Side-chain requirements for a nanobody against an SCP domain-containing protein

A largely helical surface that mixes acidic, amide and small nonpolar side chains poses a chemical problem: a binder must cover the nonpolar patches without stranding the polar groups beside them. The site studied here, on an SCP domain-containing protein from Mycobacteriaceae, was of this kind.

Target sequence: MTRKIFGSPPTCVAAAMLCVATLAVGSPAQASGDEGDAVLDLINATRAANGCGPLALNPQLTAAAARHALDVLHNGAEGHVGTDGSSISQRVRDAGYATNGSVGEVVFWGTGAARNPAAAVQWWMNSPGHRAIITDCGFTEAGFSAVSNGRKMSAAGDFGKR

Starting nanobody (VHH) sequence: QVQLVESGGGLVQAGDSLTLSCAASGRTSSIALMGWFRQHPGKEREFVASIFWARGRTYYADSVKGRFTISRDDVKNMVYLQMNSLKPEDTAVYYCAAYALVPLGGVTVLENYWGQGTQVTVSS

Computed backbone of the complex, before any changes:
């Protein structure tokens, strides 16, 4: 359920460990121009055309999606397992999203003409597994991230219900 | 099902402005967004800008932010790309694209359609 293109990771973002006890770990540097809201807009247009209600934006699901999209962009993660071994459920839980229901995830990356939000949604809807997640009308919330480094764009979306 | 015709390309000097137009026809009620891509000689097409049909939100590639503006006319099914402060590196064939919601085997998917392209050449 993924499109494979490999890119080189940058590294210097985990400042939180040094300066704060956090919890509020210092935020990692974001890739320029996160387009996750464009992806959500298209997903909701596509869901409406398929008879589903809209997904509400959820900040915790967005953070989980951003973590994985950045992992794909910078560290070459493929599929739904992070380079740190994390599962979808672990990333969603780590972001603080509490649910007794199922979660779902879609993941994409591309270069050239595929570096845009519409290409991701088009790819997902032509993939039966991704399509099944997007058209599951039982999902009520989602978060998306679409990040680029000038050569590659990666996108991830995490879906939930509560 | 959607046909796109670009116009407005040409030869200009660095620093000039140019407006590209794209007319959509056919099954235009299914369009979710339209946009512009460009193809430099010997390279793959790259995204330039897009505009969502329902809500009018716009998105731009980093290389054109602040210089290019995408807009639309819903009644005429037209999309425009205003290109300001043009640079030689903006030289490319510019393609209009539409992404439309179309039926496929019991579900509705997003399909894209392309125009034939219009050349923009920016000389030093």
């Amino acid at each position: 359920m993924t499109r494979k293109i490999f890119g080189s990771p940058p590294t210097c973002v985990a400042a939180a460990m040094l300066c704060v006890a956090t919890l509020a770990v210092g935020s990692p540097a974001q890739a320029s121009g996160d387009e996750g809201d464009a992806v959500l807009d298209l997903i909701n247009a596509t869901r409406a055309a398929n008879g589903c209600g809209p997904l509400a934006l959820n900040p915790q699901l967005t953070a989980a999606a951003a973590r994985h999209a950045l992992d794909v962009l910078h560290n070459g993660a493929e599929g739904h397992v992070g380079t740190d071994g994390s599962s979808i459920s672990q990333r969603v839980r780590d972001a603080g999203y509490a649910t007794n229901g199922s979660v779902g995830e879609v993941v994409f990356w591309g270069t050239g003409a595929a570096r845009n939000p519409a290409a991701a949604v088009q790819w997902w809807m032509n993939s039966p597994g991704h399509r099944a997640i997007i058209t599951d009308c039982g999902f009520t919330e989602a978060g998306f991230s679409a990040v680029s480094n000038g050569r590659k764009m990666s996108a991830a979306g995490d879906f939930g219900k509560r | 099902q959607v046909q796109l015709v670009e116009s407005g390309g040409g030869l200009v000097q660095a620093g000039d402005s140019l407006t590209l137009s794209c007319a959509a026809s056919g099954r235009t009620s299914s369009i979710a967004l339209m946009g512009w891509f460009r193809q430099h000689p010997g390279k793959e097409r790259e995204f330039v800008a897009s505009i969502f049909w329902a809500r009018g939100r716009t998105y731009y590639a980093d290389s054109v932010k602040g210089r290019f503006t995408i807009s639309r006319d819903d009644v005429k099914n037209m999309v425009y790309l205003q290109m300001n402060s043009l640079k030689p590196e903006d030289t490319a064939v510019y393609y209009c694209a539409a992404y439309a919601l179309v039926p496929l085997g019991g579900v509705t998917v997003l399909e894209n359609y392309w125009g034939q392209g219009t050349q923009v050449t920016v000389s030093s």

Residues were numbered sequentially along each chain, without an antibody numbering scheme. All structures and effects on binding were computational predictions, not measurements. Each mutant carried one nanobody substitution and was compared with the parent sequence, the best design up to that point.

For T108P, in CDR3, the predicted call was much worse. The threonine had rested against target A49 and hydrogen-bonded to its backbone, while its own backbone bonded to target N50. The mutant could not be placed reliably on the target. Proline lacks an amide hydrogen and restricts the main chain, either of which may have disrupted this arrangement.

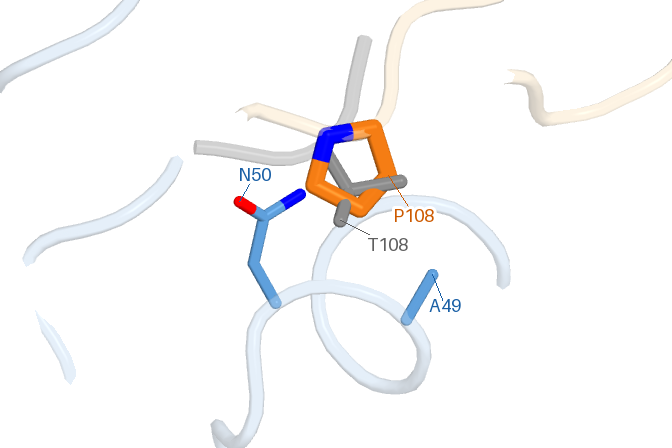
T108P is shown near target A49 and N50, with the old side chain gray, the new one orange and target residues blue. Dashes in these pictures mark polar contacts in a single prediction; the text counts only contacts that most of the models share.

Y99Q, also in CDR3, was predicted to worsen binding greatly. The tyrosine had lain against target A118, and without it no dependable complex emerged. A flexible amide was probably a poor replacement for a broad ring over this small nonpolar residue.

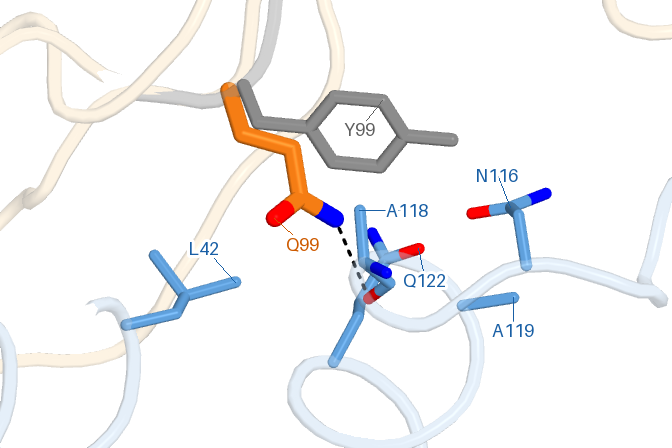
Y99Q is shown with target L42, N116, A118, A119 and Q122.

Taken on its own, L110F appeared to disfavor binding strongly in the model. This CDR3 leucine had nestled among target L42, V121 and Q122, bridging two helices. The mutant's placement was uncertain, perhaps because a larger, rigid ring could not fit the same space.

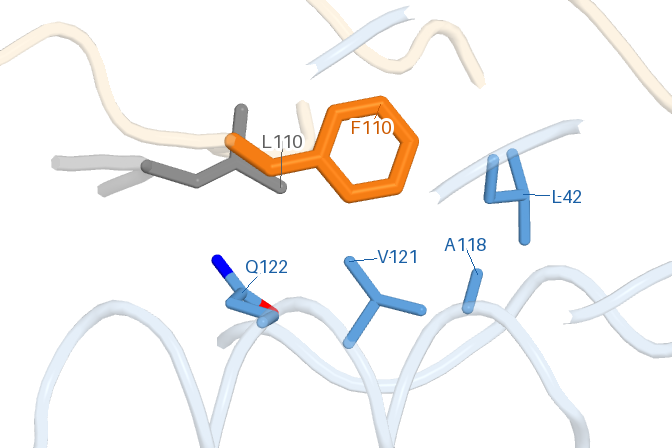
L110F is shown with target L42, A118, V121 and Q122.

The outcome of Y59F, in CDR2, was no real change in predicted binding. The tyrosine had touched target A38 and hydrogen-bonded to its backbone and to D37. Phenylalanine instead contacted target E35, N116 and P117, and the backbone of binder L110 gained a bond to target Q122. The hydroxyl thus seemed dispensable.

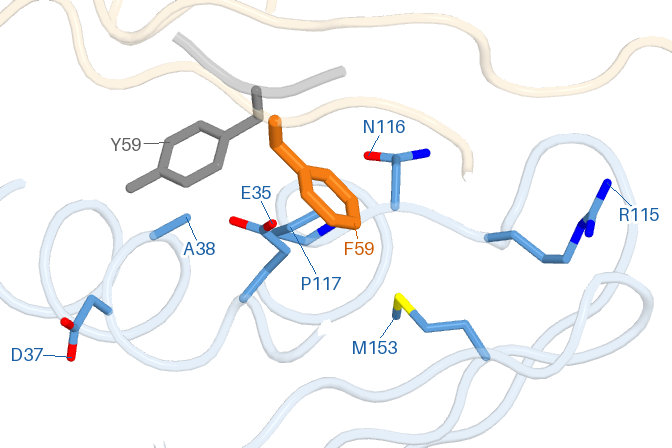
Y59F is shown with target residues including E35, D37, A38, N116 and P117.

For N112L, in CDR3, the computed call was no difference. A hydrogen bond to target Q122 gave way to a glancing contact, while binder Y99 came to rest against Q122, possibly offsetting the loss.

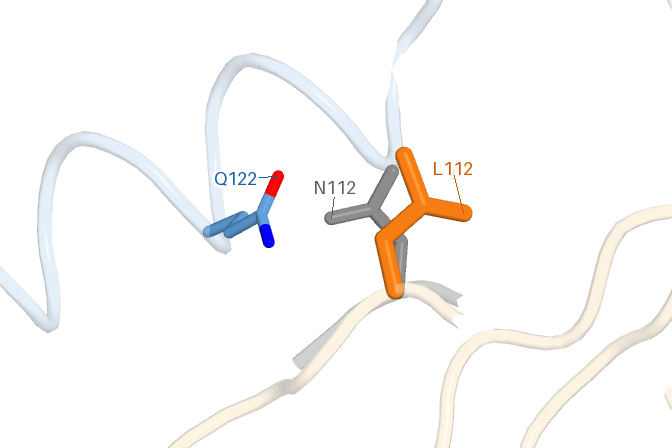
N112L is shown beside target Q122.

F52K, in CDR2, was expected to worsen binding. The phenylalanine had covered target A38, D41 and L42, whereas lysine kept only D41, forming a salt bridge. Binder L110 gained contact with target A118, but binder Y59 and N112 lost their bonds to the target's A38 backbone and Q122, respectively. The added charge pair apparently could not repay the lost nonpolar cover and hydrogen bonds.

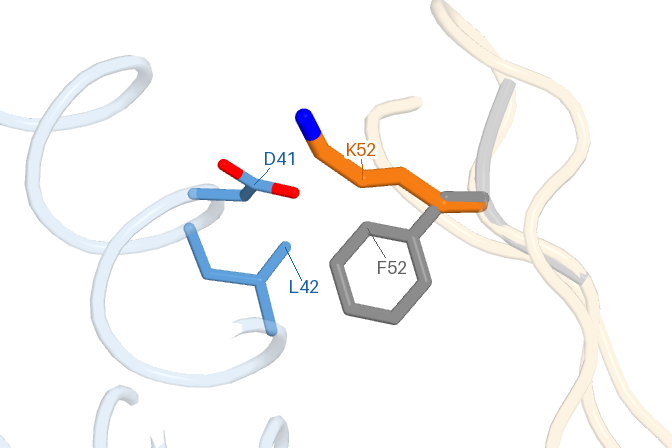
F52K is shown with target D41 and L42, the old binder laid onto the new pose.

In isolation, L101K appeared to disfavor predicted binding heavily. This CDR3 leucine had sat against target T46 and A49, and the mutant yielded no trustworthy complex. Those uncharged residues offered lysine no counter-charge, which may explain the penalty.

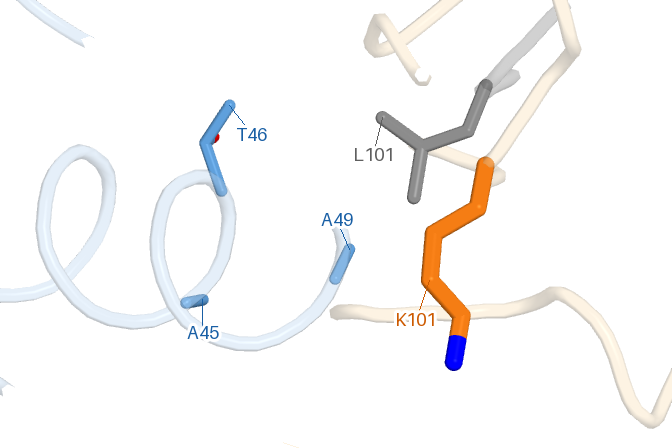
L101K is shown with target A45, T46 and A49.

The modelled outcome of T108Q was essentially unchanged binding. Glutamine gave up the bond to the backbone of target A49, but lay against A49 and N50 and kept the main-chain bond to N50. Set beside the proline result, this suggested that the backbone mattered more here than the side chain.

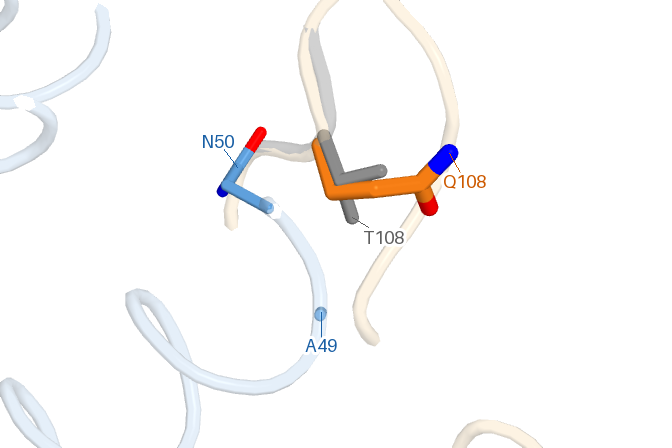
T108Q is shown with target A49 and N50.

For V107T, in CDR3, the prediction was no difference. Threonine, similar in shape to valine, touched target R131 just as valine had, and its hydroxyl found no partner on the target.

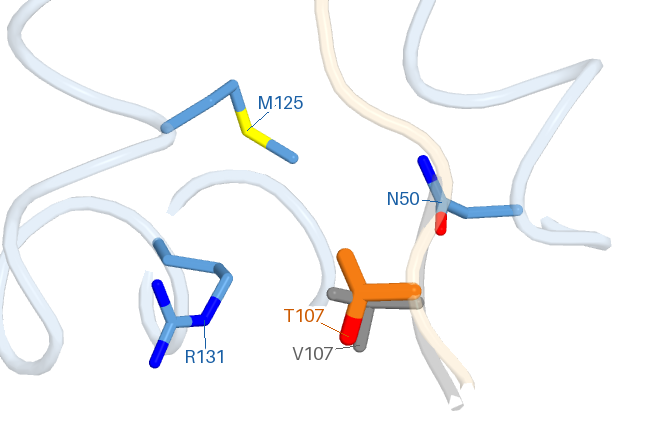
V107T is shown with target N50, M125 and R131.

R57K, in CDR2, tended to leave computed binding alone. Lysine retained the positive charge and the arginine's salt bridges to target D37 and D41, although binder L33 lost touch with target A118.

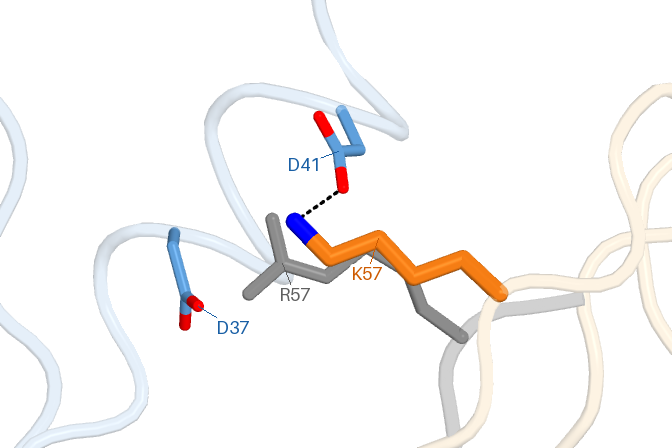
R57K is shown with target D37 and D41.

By itself, R57S appeared binding-neutral in the model. Serine gave up the salt bridges and only grazed target D41, and binder L33 again left target A118. New hydrogen bonds, from binder Y59 to D41 and from the binder L110 backbone to target Q122, may have compensated. Exposed salt bridges also often contribute little, because water competes for both partners.

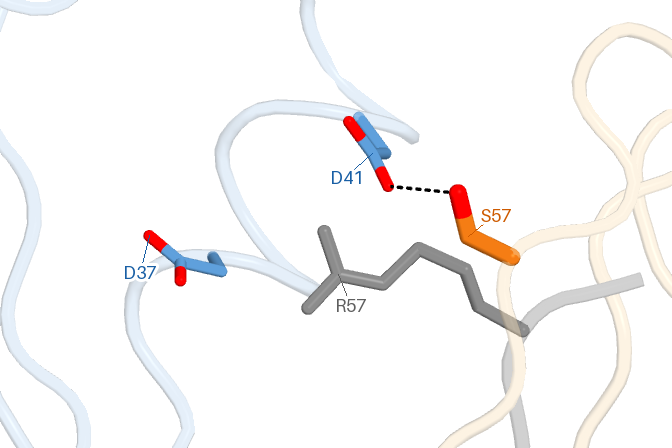
R57S is shown with target D37 and D41.

The outcome of R55Y, in CDR2, was no real change in expected binding. The salt bridge to target D41 disappeared, and tyrosine made no lasting contact. Binder R57 was still available to D41, so the two arginines may have been partly redundant.

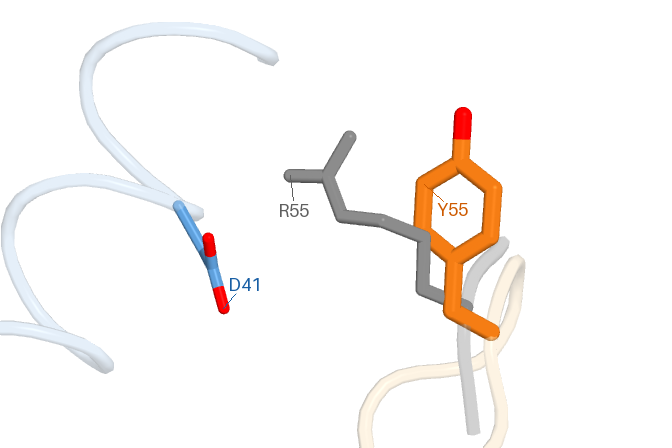
R55Y is shown beside target D41.

For L101Y, the predicted call was better. Tyrosine preserved the leucine's contacts with target T46 and A49 and added hydrogen bonds to the side chain and backbone of T46. A neutral ring with a polar tip plausibly suited this partly polar patch where lysine had not. Elsewhere, binder R57 reached target A38, binder Y59 moved from A38 to target E35 and N116, and binder T108 lost its bond to the target A49 backbone. This mutant became the parent sequence.

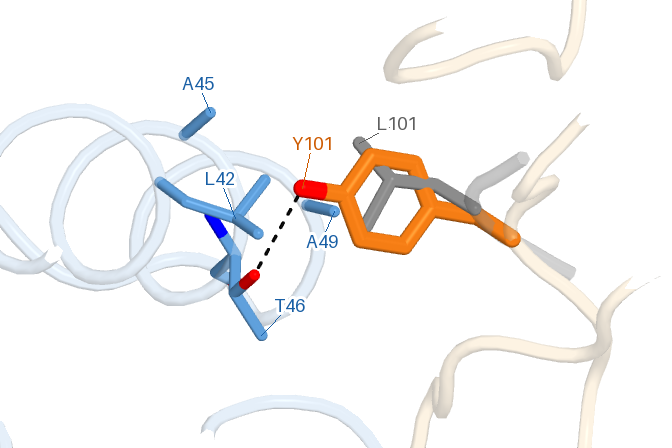
L101Y is shown with target L42, A45, T46 and A49.

Y99Q, made again in the L101Y background, was predicted to worsen binding. Here the tyrosine had contacted both target A118 and Q122. Glutamine stayed against Q122 and hydrogen-bonded to it and to the A118 backbone, but binder R45 lost its main-chain bond to target A113, and binder L110 left target L42. New hydrogen bonds seemingly could not replace the ring's support of the wider interface.

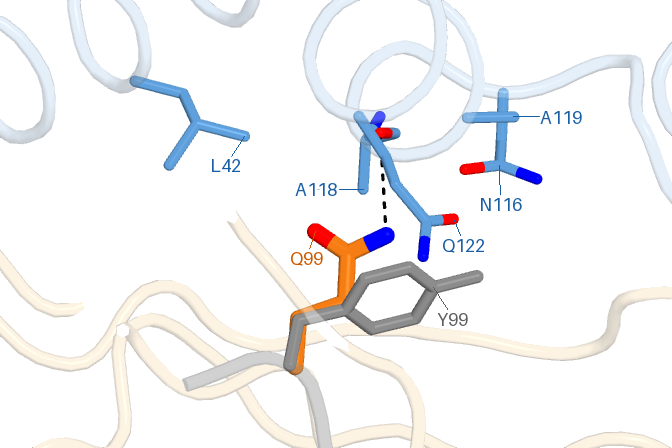
Y99Q in the L101Y background is shown with target L42, N116, A118, A119 and Q122.

Taken alone, N112I appeared to favor modelled binding. Isoleucine gave up the hydrogen bond to target Q122 and merely brushed it, while binder framework residue E46 gained contact with target G112. These contacts did not clearly explain the gain. Leucine had been neutral here in a different parent, so the effects of side-chain shape and background could not be separated. N112I was carried forward with L101Y.

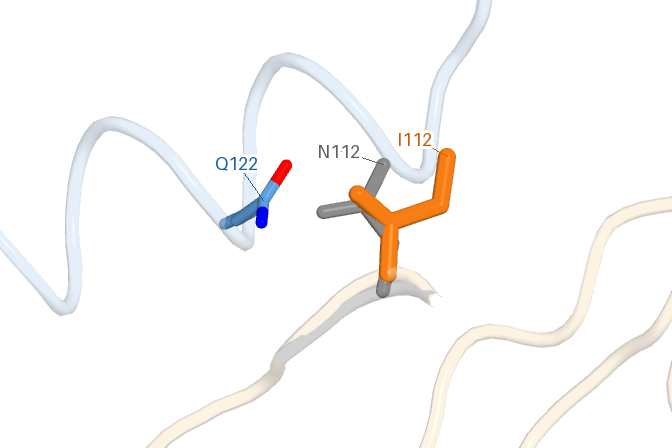
N112I is shown beside target Q122.

The outcome of L33V, in CDR1, was a predicted gain in binding. Valine kept the leucine's contacts with target L42 and A118. Binder Y99 gained contact with target A119, while binder L110 left L42 and formed a backbone hydrogen bond to target N126. The shorter side chain may have let CDR3 settle differently against the helix, and it was retained.

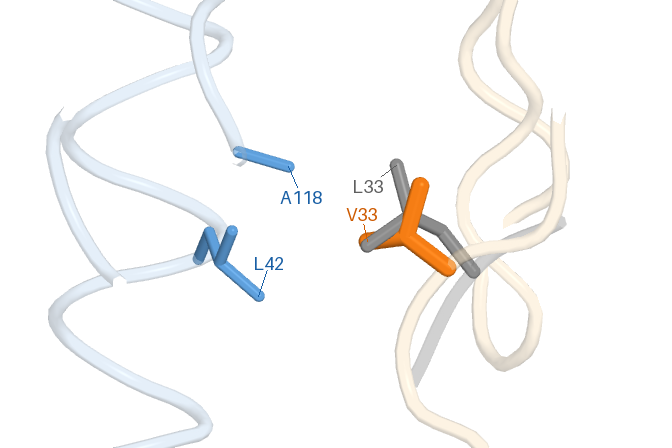
L33V is shown with target L42 and A118.

The best design overall, L33V/L101Y/N112I, was predicted to bind far better than the starting nanobody, with a confidently modelled interface.

Final sequence: QVQLVESGGGLVQAGDSLTLSCAASGRTSSIAVMGWFRQHPGKEREFVASIFWARGRTYYADSVKGRFTISRDDVKNMVYLQMNSLKPEDTAVYYCAAYAYVPLGGVTVLEIYWGQGTQVTVSS

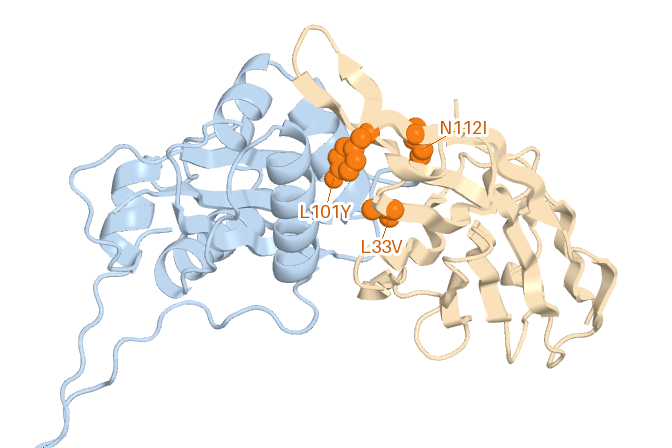
The final complex is shown with the target pale blue, the binder pale orange and the side chains at L33V/L101Y/N112I as orange spheres.

Taken together, the predictions favored a binder that covered the target's nonpolar patches with closely sized side chains: valine at 33 against L42 and A118, phenylalanine at 52 over A38 and L42, tyrosine at 99 over A118, and leucine at 110 against V121 and Q122. They favored tyrosine at 101, which could both cover and hydrogen-bond to target T46, a backbone at 108 free to bond to target N50, and, for less clear reasons, isoleucine at 112. Binder framework residues 37 and 45–47 also met the target loop around A113, although they were never varied. Positions 55, 57, 59 and 107 tolerated the single substitutions tried, and neither arginine's salt bridging seemed essential on its own. The changes to avoid, according to the models, were lysine at 52 or 101, glutamine at 99, proline at 108 and the bulkier phenylalanine at 110.